Interviewer: The target is a peptidase S8/S53 domain-containing protein from Bacillota, possibly just one domain of it: MKKIKIGIIDGYYRNDEEKNIITVNNSKIQNINNFHTKIILDLIKNKLGDSCERNIEFVILPILNLNNFGELRDLYWALEKCLLMDVDIINVSLGTNRVIKNKIIDKLIGELKKKGC

The starting binder is this nanobody: QVQLQESGGGLVAAGGSLRLSCAASGNIFSNALMGWYRQAPGKERELVASISLLGNTLYADSVKGRFTISRDNAKNTVYLAMASLKPEDTAVYYCAAFKFGSFGSFGGIILKKAYWGQGTQVTVSS

Folding the sequences together gives this model.
């Protein structure tokens, strides 16, 4: 019954109706849903299928502002938060086009299958 | 090849003290969240304490105020000072290191790597 925790290092995203999303507070980042972050989540969910989704928890680590700029120090902050929250796998898709993002997500799906998903 | 090595376990009377040490290879210790876990017979392994590179600590409620985790980055060593020991603290204590691997310049998938010691027995007699 242990959920697989996926860290999403991107912008801010929260939807209280999605019980499998946890958003880490970062006072440097406005609490306004970031469209890029929503795209990443939608791409992952589209490839997961229903069989895996029940055992997945997304941990959102906001480091990008609404213009999708962030500082490298905030990446270190996000990695440490992921360790403290017991995140299993991290997805980082910063500054990439849709084709590359899909390739990164395909690799994520492959790793989830290795973990019994 | 032993990548994490615990020492300092043993038999101690209730109310006594012990200090555990865990020596790590530098490539494992570097930038790792270091921790101590314990497992009593018939129970699941549980977190006792953890310490980040920057010194942020986390303790299980059952050990707060009695146990202190520390790290010596120059020696690649993490310690657990245990005081006011109780029979309930009897367990095998494991050192652990957690870190994320590398990723490509455009991003990617980063996997958590976990390293475990072989464990050291702590027995607290009543």
């Amino acid at each position: 019954m242990k959920k697989i925790k996926i860290g999403i290092i991107d912008g801010y995203y929260r939807n209280d109706e999605e019980k499998n999303i946890i958003t880490v507070n970062n006072s440097k980042i406005q609490n306004i849903n970031n469209f890029h972050t929503k795209i990443i989540l939608d791409l992952i969910k589209n490839k997961l299928g229903d069989s895996c989704e029940r055992n997945i928890e997304f941990v959102i680590l906001p480091i990008l502002n609404l213009n999708n700029f962030g500082e490298l120090r905030d990446l270190y902050w996000a990695l440490e938060k992921c360790l403290l929250m017991d995140v299993d796998i991290i997805n980082v898709s910063l500054g990439t086009n849709r084709v590359i993002k899909n390739k990164i997500i395909d690799k994520l799906i492959g790793e989830l299958k290795k973990k019994g998903c | 090849q032993v990548q994490l090595q615990e020492s300092g376990g043993g038999l101690v009377a209730a109310g006594g003290s012990l200090r555990l040490s865990c020596a790590a290879s530098g490539n494992i210790f570097s930038n790792a969240l270091m921790g101590w876990y314990r497992q009593a017979p018939g129970k699941e392994r549980e977190l006792v304490a953890s310490i980040s590179l920057l010194g942020n600590t986390l303790y299980a409620d059952s050990v707060k105020g009695r146990f202190t985790i520390s790290r010596d980055n120059a020696k690649n060593t993490v310690y657990l000072a245990m005081a006011s020991l109780k029979p309930e603290d009897t367990a095998v204590y494991y050192c652990a290191a957690f870190k994320f691997g590398s990723f490509g310049s455009f991003g990617g998938i980063i996997l958590k790597k976990a390293y475990w010691g072989q464990g050291t027995q702590v027995t607290v007699s009543s």

How does it sit?

Designer: Every structure and outcome here is a computed prediction, not a laboratory measurement. Numbering runs sequentially along each chain, without an antibody scheme.

CDR3 lies along a target strand, with binder G108 and I110 hydrogen-bonding backbone to backbone with target V92 and I90. Between them, I109 rests against target N91 and the helix residues I104, K107 and L108. Binder F98, F100, F103 and F106 add nonpolar packing, K112 forms a salt bridge with target D86, and S52 in CDR2 hydrogen-bonds to target E80. This design is the reference until a variant improves on it and takes its place.

Interviewer: Good or bad for binding: F98K?

Designer: Good, by the prediction, so it becomes the reference. The phenylalanine lies against target L83, whereas lysine forms a salt bridge with target D86. Binder N56 also gains a hydrogen bond to target E80, and K112 a salt bridge to target D88. A positive charge probably suits this acidic loop.

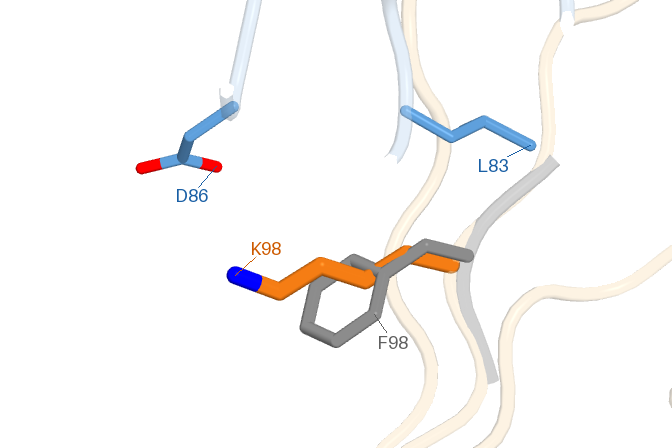
F98K beside target L83 and D86, with the old side chain gray, the new one orange and target residues blue. Here and below, any dashes link polar atoms that lie close in one sampled model; the text follows the consensus of the predictions, so the two can differ.

Interviewer: Do I109V and K112R together strengthen binding?

Designer: Yes, predicted binding strengthens, and both carry forward. Valine gives up target N91 but keeps the helix contacts. Arginine retains the salt bridges to target D86 and D88, and adds packing and a backbone hydrogen bond at D86. Either substitution could be responsible.

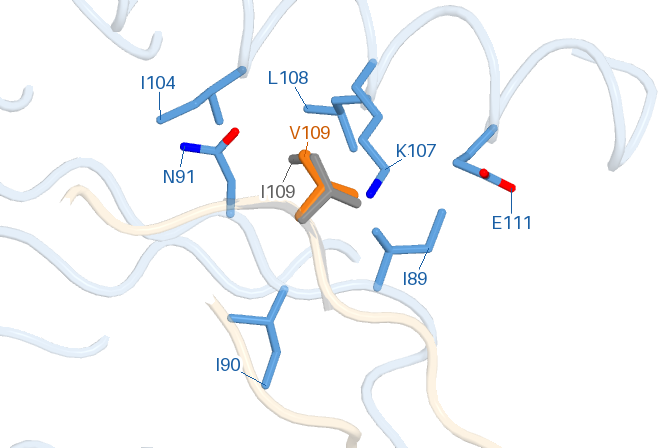
I109V among target N91, I104, K107 and L108.

Interviewer: Are S52D and G108T likely to make the binder stickier?

Designer: No, likely far less sticky, so the reference stands. The binder can no longer be placed reliably. Aspartate may be repelled by target E80, which S52 touches, and threonine may crowd the backbone pairing with target V92.

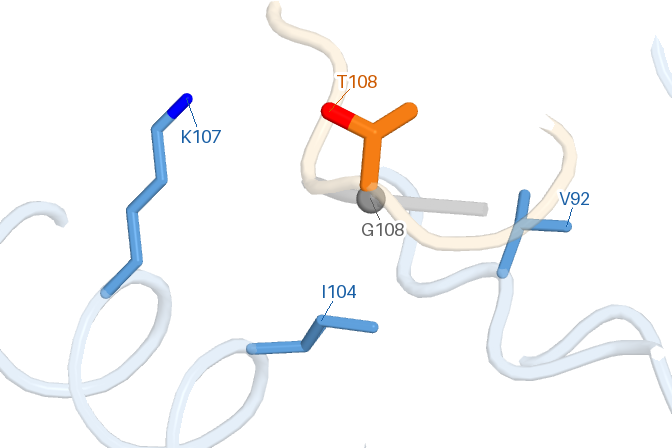
G108T near target V92, I104 and K107.

Interviewer: Good or bad: L33I with F103M?

Designer: Very bad in the prediction, and neither is kept. In the reference, L33 in CDR1 covers target L83 and L84, and F103 touches target L75. The variant has no dependable arrangement, so contacts cannot explain why these mild substitutions cost so much.

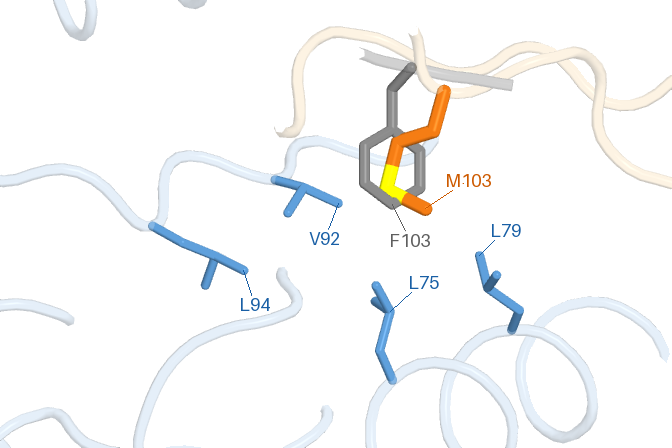
F103M near target L75, L79, V92 and L94.

Interviewer: Does F100V strengthen binding?

Designer: No, modelled binding gets weaker, and F100 stays. Its ring spans target C82, L83, V87 and I90, while valine reaches only L83. Binder S52 and N56 also lose contacts with target E80. Valine may be too short for this hydrophobic patch.

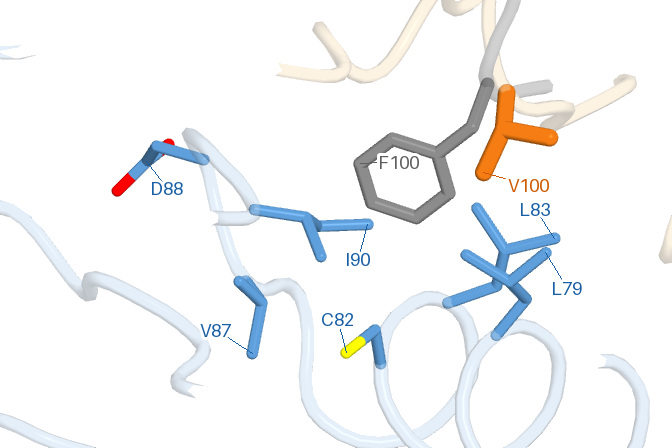
F100V beside target C82, L83, V87 and I90.

Interviewer: Are F103L and S105F likely to make it stickier?

Designer: No, likely about unchanged, so the reference holds. Leucine keeps target L75 and adds V92. At binder position 105, phenylalanine only grazes target L94, as serine does, so its bulk apparently finds little use.

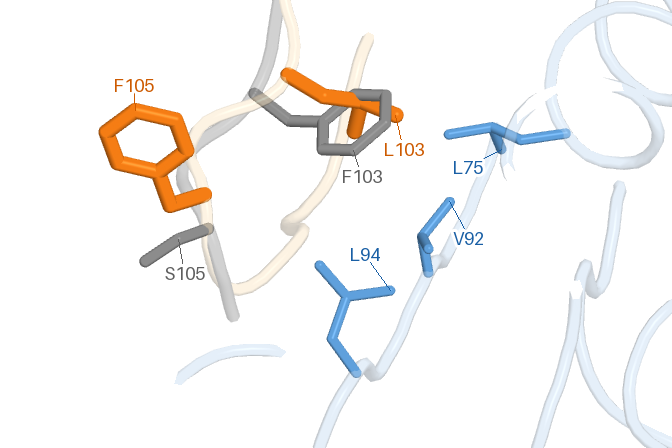
F103L and S105F with target L75, V92 and L94.

Interviewer: Is L33N good or bad for binding?

Designer: Predicted to be very bad, and it is dropped. No convincing complex emerges. Target L83 and L84 probably make poor neighbors for an amide, which needs hydrogen-bond partners when buried.

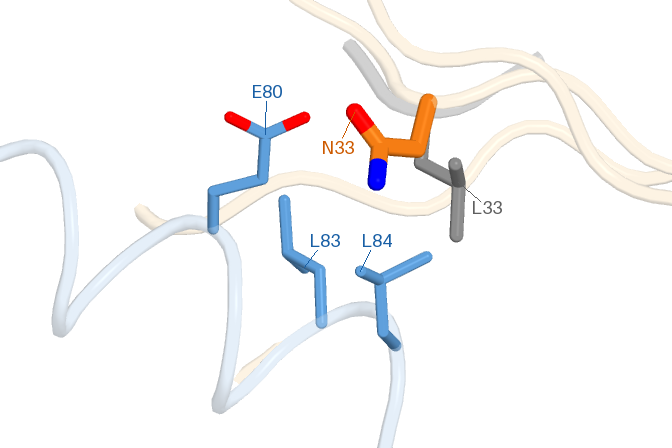
L33N near target E80, L83 and L84.

Interviewer: Does L33I with F106Q strengthen binding?

Designer: No, computed binding weakens, and neither carries forward. Isoleucine still touches target L83 and L84, and glutamine preserves the backbone bond to target L94 and the packing against I100. Binder N56 loses its bond to target E80, but otherwise the contacts explain little.

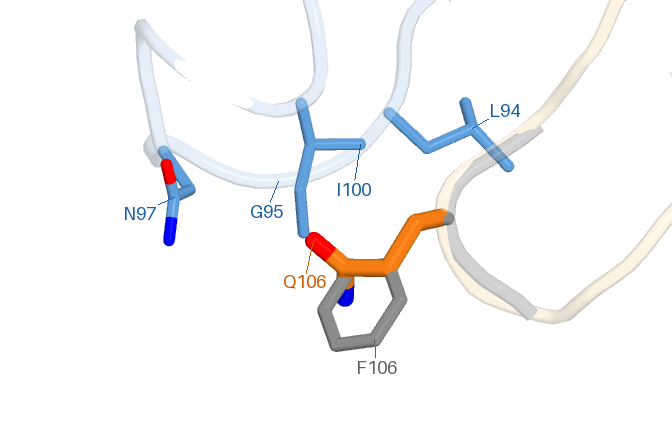
F106Q beside target L94 and I100.

Interviewer: Would L33F and R112L make the binder stickier?

Designer: No, likely much less sticky, with no trustworthy placement, so both are discarded. Leucine cannot replace arginine's salt bridges to target D86 and D88, and phenylalanine may be too bulky against target L83 and L84.

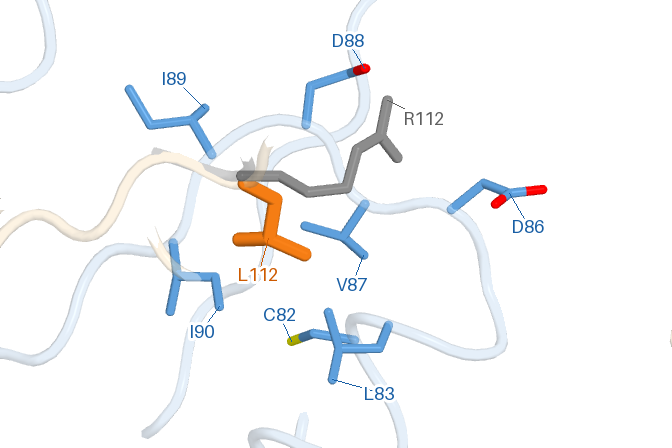
R112L near target D86, V87 and D88.

Interviewer: Good or bad: L33T?

Designer: Good, as modelled, and this is the new reference. Threonine keeps the contacts with target L83 and L84. In the binder's framework, Y37 gains a hydrogen bond to target D86, and E44 one to the backbone of target K2, although F100 and R112 each lose a contact. Perhaps a smaller side chain lets the framework approach, while threonine's methyl group offers packing that asparagine cannot.

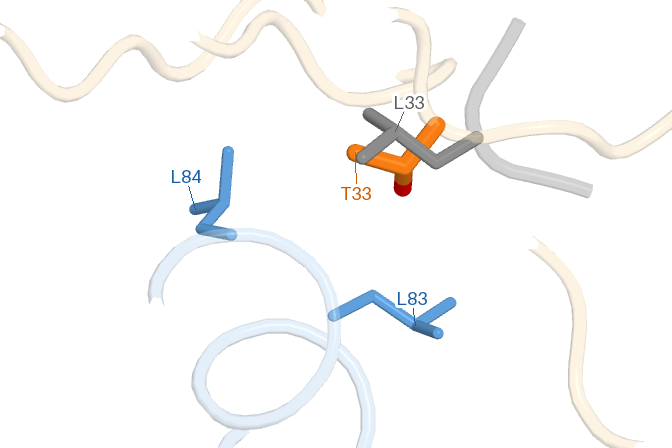
L33T beside target L83 and L84.

Interviewer: Do F100L and K113L strengthen binding?

Designer: Yes, the prediction is stronger binding, and both join the reference. L100 lets go of target I90 but holds L79 and L83, so it seems to have reach that valine lacks. Binder position 113 makes no lasting target contact before or after. These contacts do not explain the gain or assign it to either substitution.

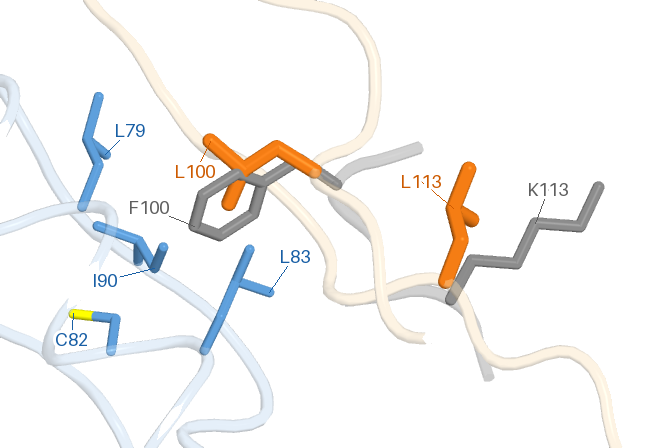
F100L and K113L with target L79, L83 and I90.

Interviewer: Are T33I and G108I likely to make it stickier?

Designer: No, likely far less sticky, and the reference stays. Binder I108 leans on target I104, and the backbone bond to target V92 passes to binder G107. I33 touches target E80 instead of L84, while Y37 and S50 lose their bonds to target D86 and L84. A side chain at 108 may displace the loop, though I33 could share the blame.

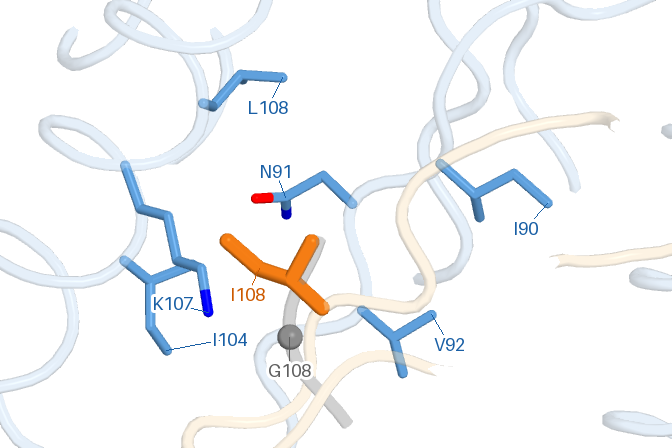
G108I among target V92, I104 and K107.

Interviewer: Good or bad: K98F with V109I?

Designer: Very bad by the prediction, with no settled binding position, so K98 and V109 remain. Phenylalanine removes the salt bridge to target D86 and a hydrogen bond to the backbone of target L83, while isoleucine adds bulk against the helix. Both are starting residues, so their fit may depend on the surrounding substitutions.

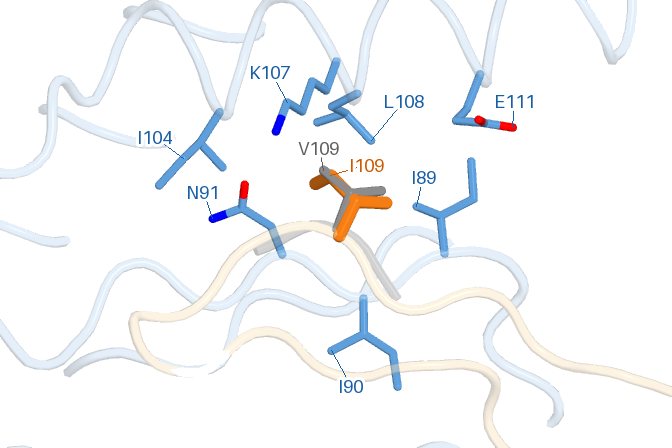
V109I near target I104, K107 and L108.

Interviewer: Do L100V and V109T strengthen binding?

Designer: No, expected binding gets much weaker, and both are dropped. V100 loses target L79. T109 hydrogen-bonds to the backbone of target I104 and L108 but no longer packs against I104. The new bonds may not repay the burial of a hydroxyl, though valine at 100 is already suspect.

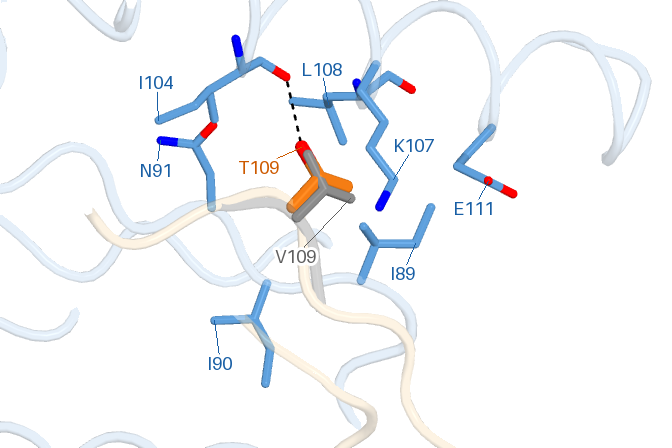
V109T beside target I104, K107 and L108.

Interviewer: Would S50H and V109G make it stickier?

Designer: No, likely far less sticky, so neither is kept. The complex becomes uncertain. Histidine may not fit where S50 bonds to the backbone of target L84, and glycine leaves nothing to fill the space against the target helix.

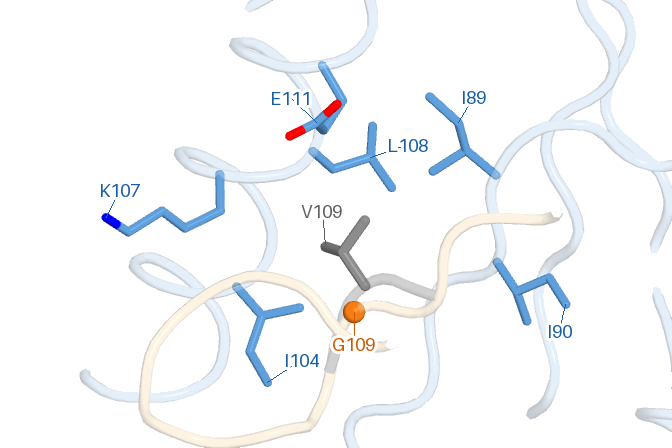
V109G near target I89, I104, K107 and L108.

Interviewer: Good or bad: T33F with V109E?

Designer: Very bad, as computed, and the reference holds. Again there is no reliable placement. The ring may crowd target L83 and L84, and glutamate would put a charge beside the nonpolar target I104 and L108.

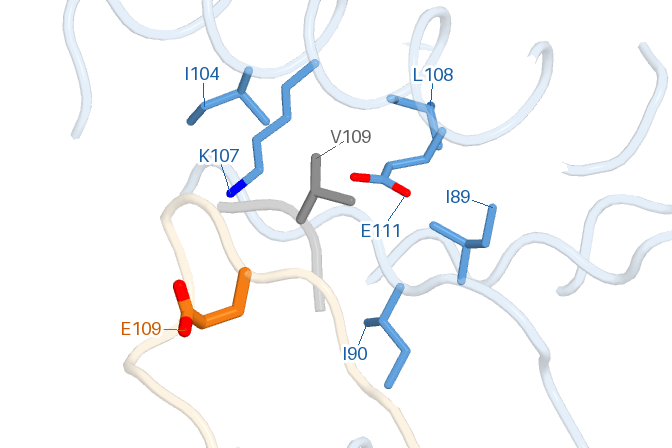
V109E, laid onto the earlier design's pose, with target I104, K107 and L108.

Interviewer: Does L54S strengthen binding?

Designer: No, predicted binding stays about the same, and L54 remains. Leucine only brushes target E80, whereas serine hydrogen-bonds to it. That bond may merely replace one with water.

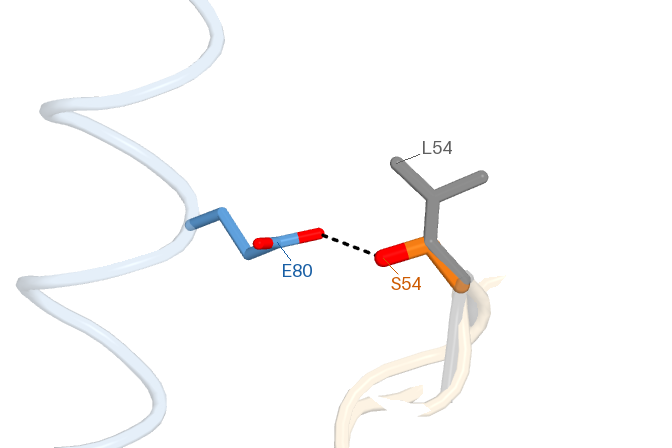
L54S beside target E80.

Interviewer: Are F103V and F106S likely to make the binder stickier?

Designer: Yes, likely stickier, and both are kept. In the reference, F103 hardly reaches target L79, and F106 only skims target V92, L94 and T96. V103 instead sits against target K107 and E111, and both its backbone and S106 hydrogen-bond to K107. Shedding the rings seems to let the loop settle on the helix.

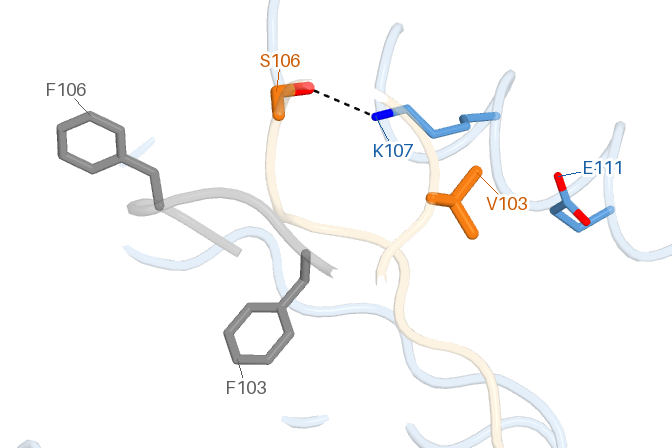
F103V and F106S with target K107 and E111, the old binder laid onto the new pose.

Interviewer: Which design comes out best overall?

Designer: That one, predicted to bind far better than the start. It carries L33T, F98K, F100L, F103V, F106S, I109V, K112R and K113L: QVQLQESGGGLVAAGGSLRLSCAASGNIFSNATMGWYRQAPGKERELVASISLLGNTLYADSVKGRFTISRDNAKNTVYLAMASLKPEDTAVYYCAAKKLGSVGSSGGVILRLAYWGQGTQVTVSS

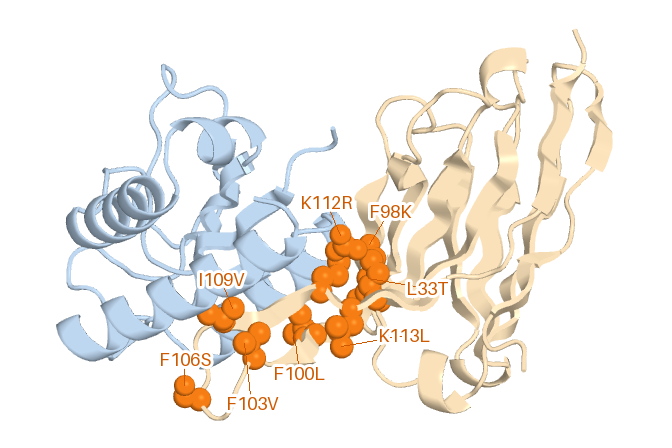
The whole final complex, target pale blue and binder pale orange, with side chains that differ from the start as orange spheres.

Interviewer: What does this target want from a binder?

Designer: The predictions favor a CDR3 backbone paired with target I90 and V92, with glycine at 108 and a compact, nonpolar valine at 109. They favor positive side chains at binder 98 and 112 facing target D86 and D88, supported by framework Y37. Over target L79, L83 and L84, they prefer threonine at 33 and leucine at 100, with binder S50, S52 and N56 supplying nearby hydrogen bonds. Smaller residues at 103 and 106 are favored as a pair, engaging target K107.

They argue directly against asparagine at 33 and valine at 100. With less certainty, because those substitutions come in pairs, they also disfavor bulk at 33, 50 or 108, an acid facing target E80, glycine or a polar residue at 109, and loss of the positive charge at 98 or 112.